Mutating a minibinder against precorrin-2 dehydrogenase

The starting design is a 90-residue minibinder that sits across helices and loops of its target, precorrin-2 dehydrogenase from Paenibacillus.

Target sequence: MDKHPMYYPIMADVADATCVVVGGGPIGWRKIAGLLDCGARVVVVSPDGVPALEAAERDGKLVWHRRRFRPGDLAGAALAFAATNDEAANAAVREEARREGVLLNAAYGADQGDFLVPSVVRRGRLILAVTTGGASPKLARRIAGEWERTYGPEYEAYTELLDRLRGRVLSSEADAERKLLALGELLETDALERLRAGAPPAEVEADCMKLLQSKLQNT

Starting binder: MTMEKLKEFVEDNADLLGMENADIEAKDVRRLKDGSQELDILLDGYPMSAILKKKGDKIEVRHKEKVSKGYKVGEPIFLPGEPVDNFDED

Here is the predicted structure of the unmutated complex.
């Protein structure tokens, strides 16, 4: 009976975590860029790389060991990525990750690693992730595309606004019952529609807070 | 058209090619002397190529990447799949 992995979905906080990417080509760069966007401490191991990698090193955004992978290179890593076009190097990375207990993404054959990177849509604090576990990468990408159209760029400002409004409600002087009433109204405002129409976020926040104040003061 | 079918093959196997989540734009295709086809793409806007060749009941894919010291052609990746009859077009 054939089995397939039951992936456990997580959102990993890799800020200031060491993440090692073995491979500096376009495939490796995709992993590097994504990790940098999340604030990881990126270490790249490869003899050479794409111009974008050279620029990132020049700008001090990462550490680049301009050589082949060698034993010990995964020391202290939270995550590792085997992303070269050299199978011998990728195999060496897999063996060290297994031996050292480092979670591995295998860019060329996801079944050879411990985790995969799903199709992702990000709108500020909103993260939508989809995978079919390899059954259909095209379907996963298609679903993510539908989400990009449904959840437009205004969701970046909207989710930041929701975070600030929630914080302001929770820090107010109102009692717990009034806070719960106000929290229940956070999604019932016209904030999203106004942001979609181009209203300045600060004005939208101020107006939302005025409406929520009535709930914080009502009995 | 061969370019569109090659792009679809790459997209269908993106997870095995390290291209999952990528925006893939096909730019050009050419046939090489050994019968393989070189597909030029933009991978999230970054240029690279895939070299595809029919090998029996599998498709051999090699990545061709521009790096600071020129171009590197990777080890073959053998993908399962029925032969795409349009891989061997004129």
């Amino acid at each position: 009976m054939d089995k397939h992995p039951m992936y456990y979905p997580i959102m990993a906080d890799v800020a200031d975590a060491t993440c090692v990417v073995v491979g500096g080509g376009p495939i490796g760069w995709r992993k590097i860029a994504g990790l940098l966007d999340c604030g990881a401490r990126v270490v790249v191991v490869s003899p050479d790389g794409v111009p974008a990698l050279e620029a990132a090193e020049r700008d001090g955004k990462l550490v680049w060991h301009r050589r082949r992978f060698r034993p010990g290179d995964l020391a202290g890593a939270a995550l590792a990525f085997a992303a070269t076009n050299d199978e011998a190097a990728n195999a060496a990375v897999r063996e060290e990750a297994r031996r050292e207990g480092v979670l591995l993404n295998a860019a060329y054959g996801a079944d050879q690693g411990d985790f995969l990177v799903p199709s992702v849509v990000r709108r500020g604090r909103l993260i939508l992730a989809v995978t079919t576990g390899g059954a259909s990468p095209k379907l996963a990408r298609r679903i993510a595309g539908e989400w990009e159209r449904t959840y437009g760029p205004e969701y970046e400002a909207y989710t930041e606004l929701l975070d600030r409004l929630r914080g302001r409600v929770l820090s107010s002087e109102a009692d717990a019952e009034r806070k719960l009433l106000a929290l229940g109204e956070l999604l019932e405002t016209d904030a999203l529609e106004r942001l979609r129409a181009g209203a300045p976020p600060a004005e939208v926040e101020a107006d939302c807070m005025k409406l929520l104040q009535s709930k914080l003061q009502n009995t | 058209m061969t370019m569109e079918k090659l792009k679809e093959f790459v997209e269908d196997n993106a997870d095995l090619l390290g291209m999952e989540n990528a925006d893939i734009e096909a730019k050009d295709v050419r046939r090489l002397k050994d019968g393989s086809q070189e597909l030029d793409i933009l991978l999230d806007g970054y240029p690279m190529s895939a070299i595809l060749k029919k090998k029996g009941d599998k498709i051999e894919v090699r990545h061709k990447e521009k790096v600071s010291k020129g171009y590197k052609v990777g080890e073959p990746i053998f993908l399962p799949g029925e032969p795409v009859d349009n891989f061997d077009e004129d």

The binder's strands cover target Pro26, Ile27 and Tyr108, while its Gly18 to Asn21 loop hydrogen-bonds to target Arg30, Ala107 and Val117 through Ser119. Binder Asp12, Asp44 and Lys72 form salt bridges with target Lys138, Arg30 and Asp48, respectively. All structures and changes in binding here come from computation, not measurement. Each round mutates the running best binder, initially this one.

Problem: Round 1 makes p.Ala14Gly in helix 1 and p.Glu65Lys in strand 4. What happens?

Solution: The pair ranks far worse and is dropped. Ala14 grazes target Pro137 and Glu65 rests on target Pro26, but the mutant cannot be placed reliably. Glycine may loosen the helix, though either mutation could be responsible.

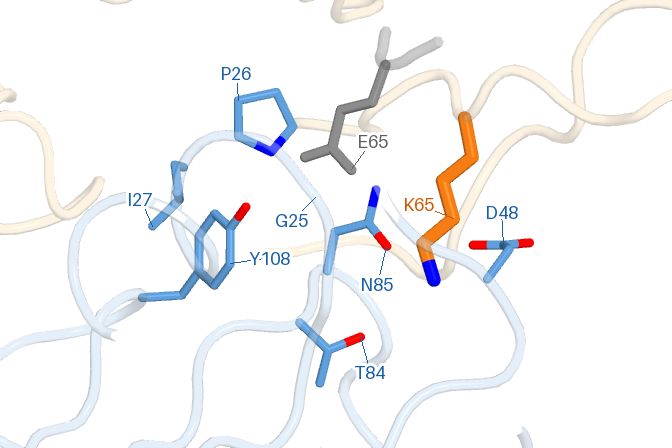
Here p.Glu65Lys appears with the old side chain gray, the new one orange, and target residues, including Pro26 and Tyr108, blue. Dashes in these pictures mark polar contacts in a single prediction; the text counts only contacts that most of the models share.

Problem: How does round 2 fare with p.Asp15Thr in helix 1, p.Gly18Ile in the following loop and p.Tyr46Ile in strand 3?

Solution: The calculation strongly disfavors the set. Originally Asp15 touches target Pro137, the Gly18 backbone bonds to target Arg30 and Ala107, and Tyr46 covers target Pro26 and Val50. The discarded variant has no dependable placement; perhaps a branched residue at 18 distorts the loop.

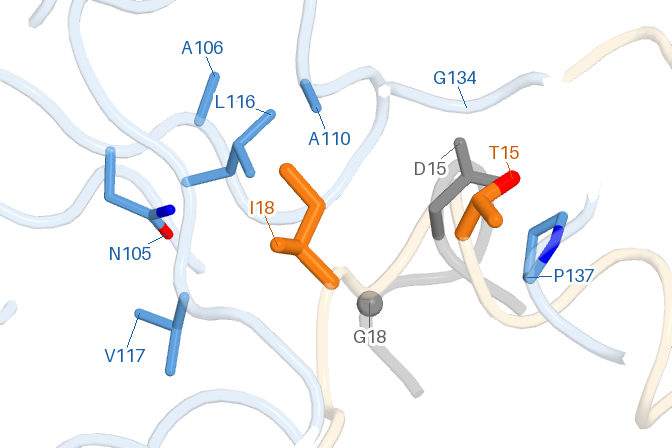
Overlaid on the earlier pose, p.Gly18Ile and p.Asp15Thr appear with target Val117 and Pro137.

Problem: What follows from two loop prolines, p.Gly18Pro and p.Ser68Pro, in round 3?

Solution: Predicted affinity is far lower, and neither stays. The new contacts are uncertain. Proline restricts the backbone and cannot donate hydrogen bonds, which may disrupt Gly18's bonds or the one from Ser68 to target Glu54.

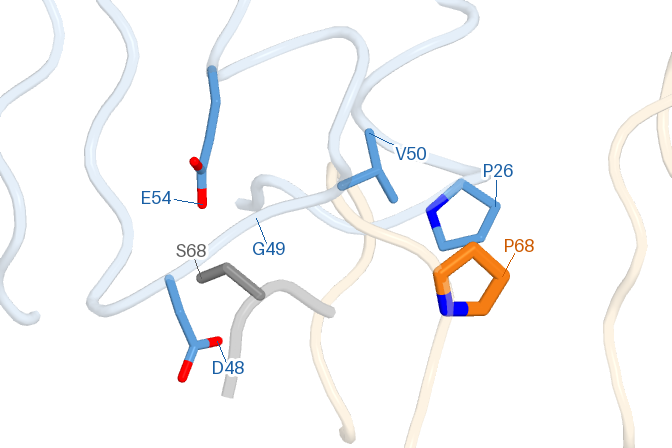
Target Val50 and Glu54 accompany p.Ser68Pro, superimposed on the earlier pose.

Problem: Round 4 reverses a strand 5 charge with p.Lys72Glu. Does it matter?

Solution: The ranking hardly moves, so Lys72 stays. Its salt bridge to target Asp48 gives way to neighboring like charges. New hydrogen bonds elsewhere, to target Gly49, Tyr108 and Gly109, may compensate.

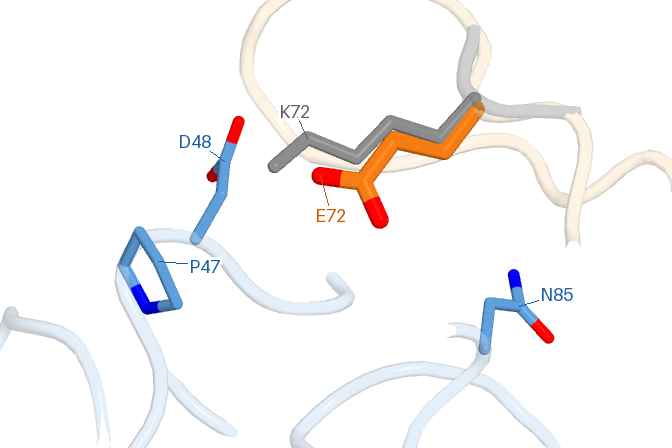
The view shows p.Lys72Glu with target Asp48 and Asn85.

Problem: What comes of round 5, joining p.Glu8Gly and p.Glu11Asp in helix 1 with p.Glu65Asp?

Solution: The modelled interaction gets weaker, and all are dropped. Glu8 and Glu11 lightly touch target Lys138, while Glu65 meets target Pro26. Shorter side chains may lose reach or helix stability, but no trustworthy pose shows this.

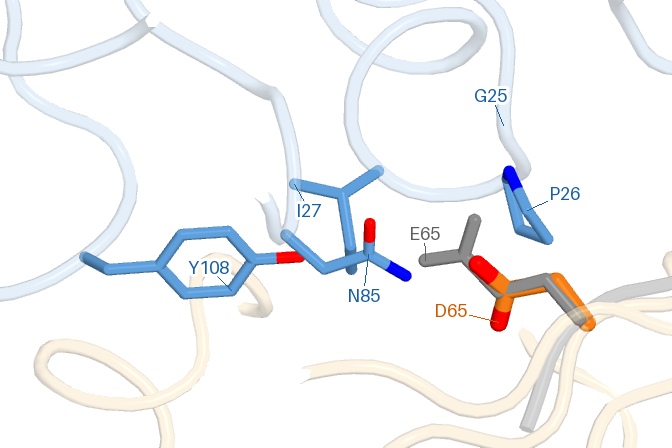
Target Pro26 and Tyr108 are drawn around p.Glu65Asp.

Problem: Round 6 enlarges a loop residue through p.Ala22Arg. How does it rank?

Solution: It ranks far worse and is rejected. Ala22 just reaches target Arg30 and Arg141, so another arginine plausibly brings crowding and repulsion, although the mutant's position is unresolved.

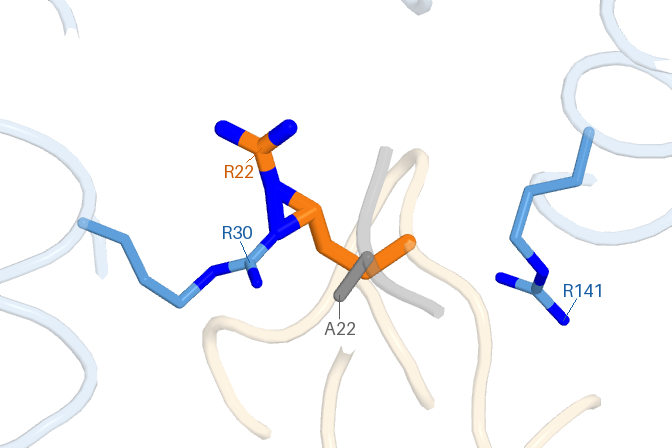
Target Arg30 and Arg141 appear beside p.Ala22Arg.

Problem: What does the loop mutation p.Glu75Arg do in round 7?

Solution: Predicted affinity is about level, and Glu75 stays. A hydrogen bond between its backbone and that of target Asn85 is traded for packing against target Asn85 and Asp86.

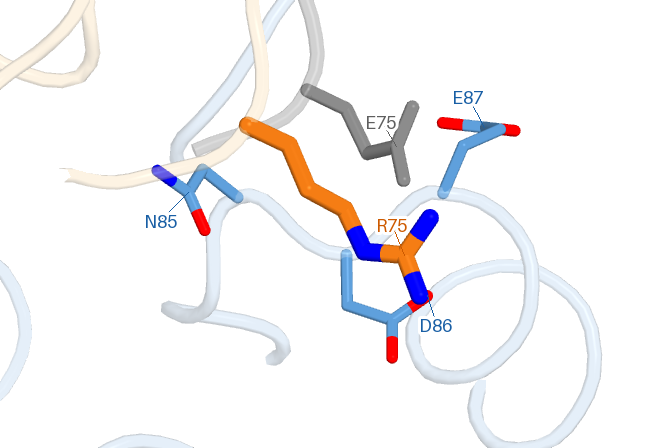
Here p.Glu75Arg is shown with target Asn85 and Asp86.

Problem: Round 8 combines p.Tyr46Ile with the loop mutation p.Gly74Thr. What results?

Solution: The pair is favored by the calculation and joins the running best. Ile46 keeps target Pro26 and exchanges Val50 for Trp29, a reasonable partner for a nonpolar side chain. Thr74 hydrogen-bonds to target Asn85, which glycine only skims. Neither earns sole credit, but Ile46 now seems unlikely to explain round 2 alone.

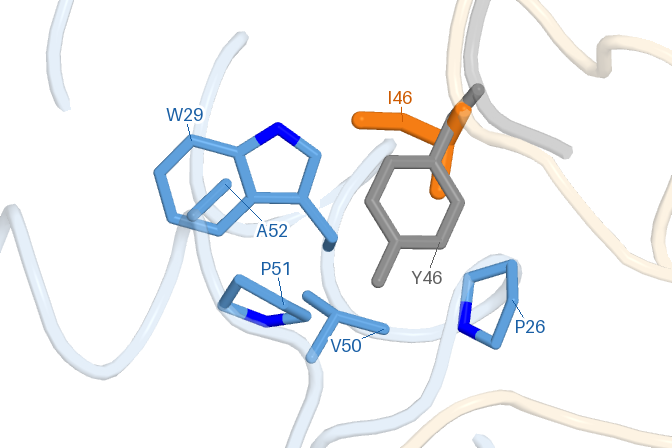
Target Pro26, Trp29 and Val50 frame p.Tyr46Ile.

Problem: How does p.Leu16Met, in helix 1, fare in round 9?

Solution: It ranks about the same and is not kept. Both nonpolar side chains merely brush target Tyr108.

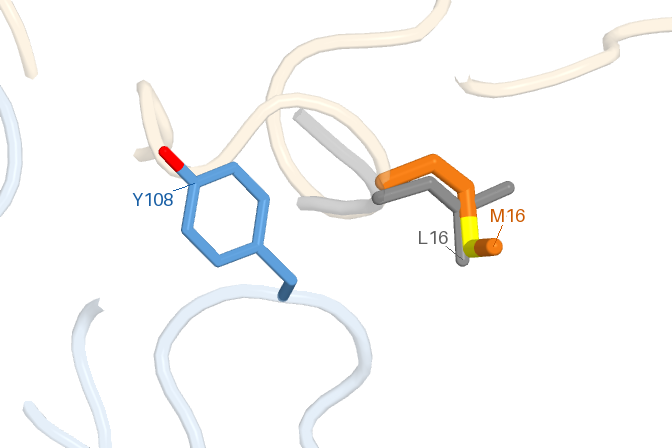
Target Tyr108 is drawn with p.Leu16Met.

Problem: Round 10 lengthens an acid in helix 2 with p.Asp85Glu. What is the effect?

Solution: The calculation is indifferent, so Asp85 remains. Neither acid consistently reaches the target, and binder Met19 losing contact with target Ile27 carries no evident cost.

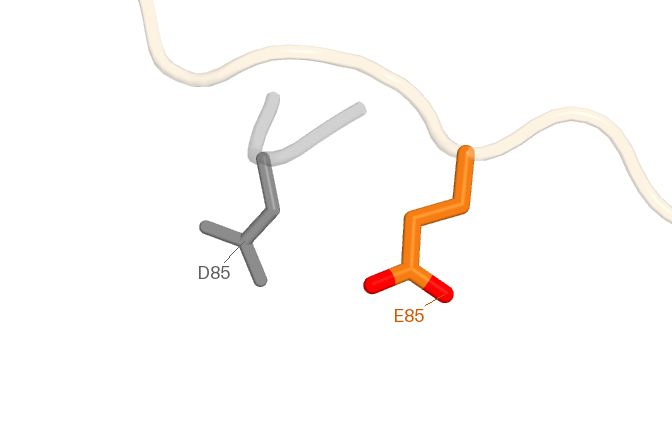
The old binder is overlaid on the new pose at p.Asp85Glu.

Problem: What about p.Leu32Lys, in strand 1, in round 11?

Solution: The modelled interaction is essentially unchanged, and Leu32 stays. Neither residue makes lasting contact with the target.

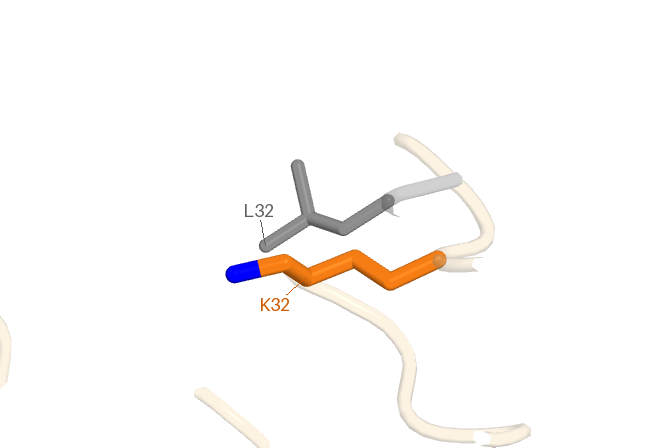
No target residue lies near enough to appear with p.Leu32Lys.

Problem: Round 12 alters two loops with p.Asn21Lys and p.Glu75Thr. What follows?

Solution: Predicted affinity is much lower, and both are discarded. Asn21 hydrogen-bonds to target Ser119 and the backbone of Val117 and Pro118, while Glu75's backbone bonds to target Asn85. The variant cannot be positioned with confidence. Since position 75 tolerates arginine in round 7, losing asparagine's compact amide is the likelier cause.

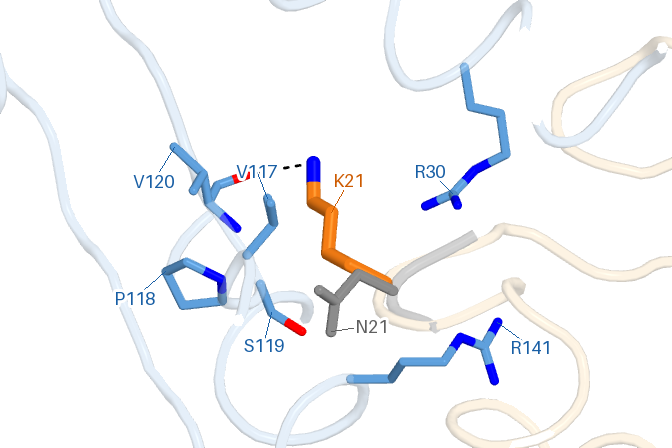
Target Arg30, Ser119 and Arg141 surround p.Asn21Lys.

Problem: Does the loop mutation p.Asp44Glu shift the ranking in round 13?

Solution: There is little difference, so Asp44 is retained. Either acid forms the salt bridge with target Arg30.

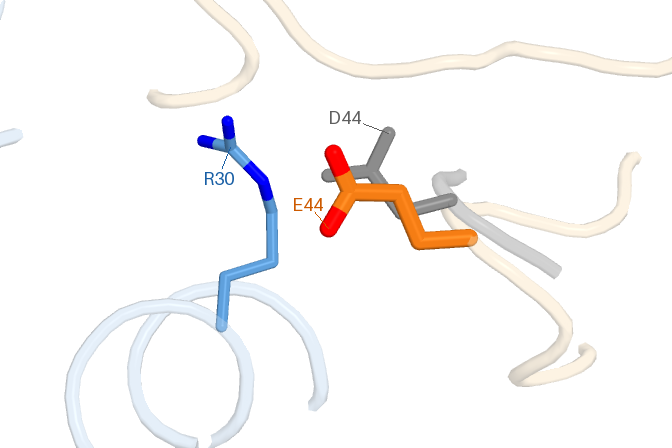
This view pairs p.Asp44Glu with target Arg30.

Problem: Round 14 puts p.Glu11Gln and p.Leu17Tyr into helix 1. How do they do?

Solution: They are heavily disfavored by the calculation and left behind. Gln11 touches target Arg141 but lacks the salt bridge Glu11 makes in the running best. Tyr17 leans on target Tyr108 more than leucine does, while binder His63 loses target Ile27. Lost charge pairing or displaced packing could be responsible.

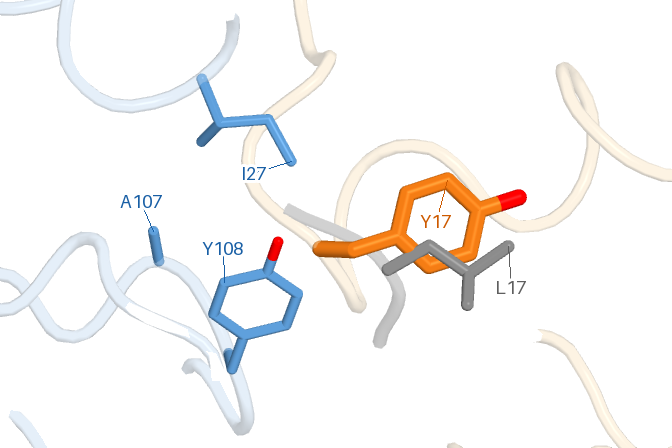
Target Ile27, Ala107 and Tyr108 accompany p.Leu17Tyr.

Problem: What happens in round 15 with p.Lys66Glu, p.Tyr71Glu and p.Phe78Tyr, in strands 4, 5 and 6?

Solution: Predicted affinity is higher, and all three are carried forward. Position 66 stays marginal to target Val50 and Pro51, and the others make no steady contact. Binder Ser68 switches its hydrogen bond from target Glu54 to Gly49, and binder Lys69 meets target Asp48. These shifts do not clearly explain the gain.

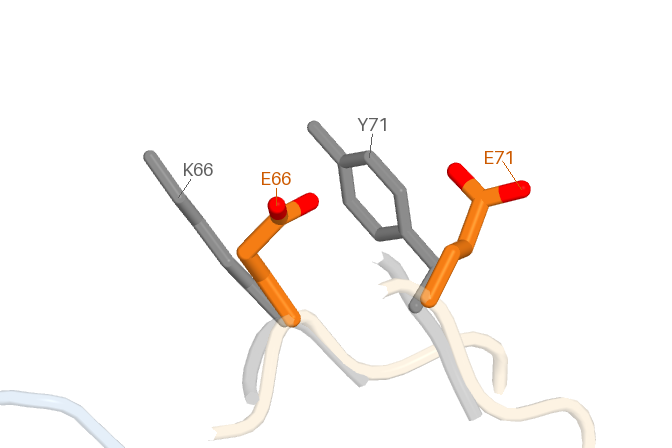
Both p.Lys66Glu and p.Tyr71Glu are shown, with no target residue in range.

Problem: Round 16 tries p.Glu65Tyr in strand 4. What is the outcome?

Solution: The modelled interaction gets stronger, giving a new running best. Where glutamate rests on target Pro26, tyrosine spans Gly25, Pro26 and Val50, and binder Glu66 gains target Pro51. A broad ring probably suits this nonpolar patch better than a charged group, consistent with rounds 1 and 5.

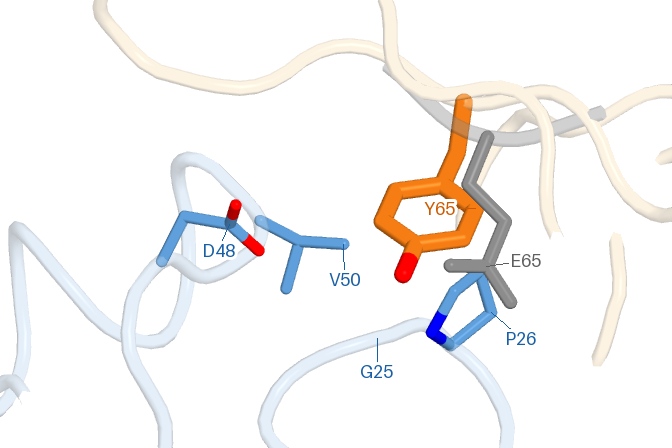
Target Gly25, Pro26 and Val50 lie around p.Glu65Tyr.

Problem: How does round 17 rank with p.Leu16Lys, p.Asp44Glu and p.Ser68Lys?

Solution: It roughly ties the running best and is not adopted. Position 16 still grazes target Tyr108, Glu44 preserves the bridge to target Arg30, and Lys68 lies against target Glu54 in place of serine's hydrogen bond.

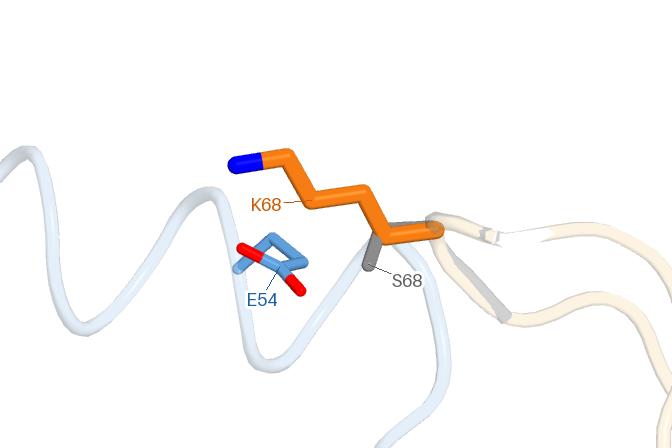
Target Glu54 appears next to p.Ser68Lys.

The overall best comes from round 16 and carries p.Tyr46Ile, p.Glu65Tyr, p.Lys66Glu, p.Tyr71Glu, p.Gly74Thr and p.Phe78Tyr. It ranks far better than the start, with a confidently predicted interface.

Final binder: MTMEKLKEFVEDNADLLGMENADIEAKDVRRLKDGSQELDILLDGIPMSAILKKKGDKIEVRHKYEVSKGEKVTEPIYLPGEPVDNFDED

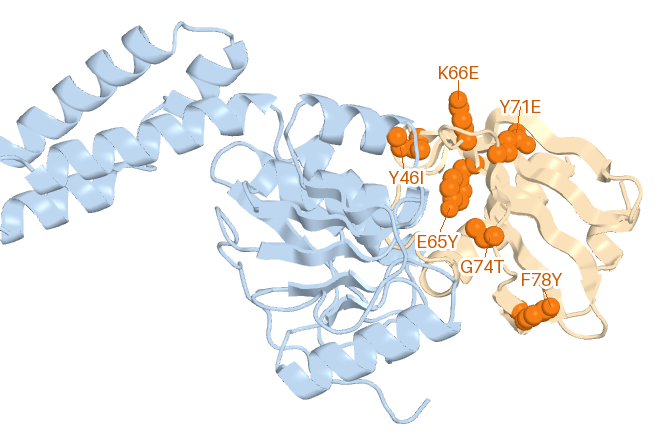
The final complex shows the target in pale blue, the binder in pale orange and the mutated side chains as orange spheres.

The predictions favor nonpolar cover around target Pro26, supplied by binder Leu43, Ile46, Met48 and Tyr65, whose ring is the only gain tested alone. Binder His63 and Ile77 extend that cover to target Tyr108. At polar sites, they favor keeping Asn21 against target Val117 through Ser119, an acid of either length at 44 facing target Arg30, and possibly a hydroxyl at 74 for target Asn85. Binder Asp12 keeps its bridge to target Lys138, though its importance is untested.

They also favor leaving binder Gly18 and Ala22 small. Avoid arginine at 22, beside the target's arginines. On less direct evidence from combined mutations, avoid lysine at 21, bulk or rigidity at 18, new glycines in helix 1, and glutamine at 11 together with tyrosine at 17.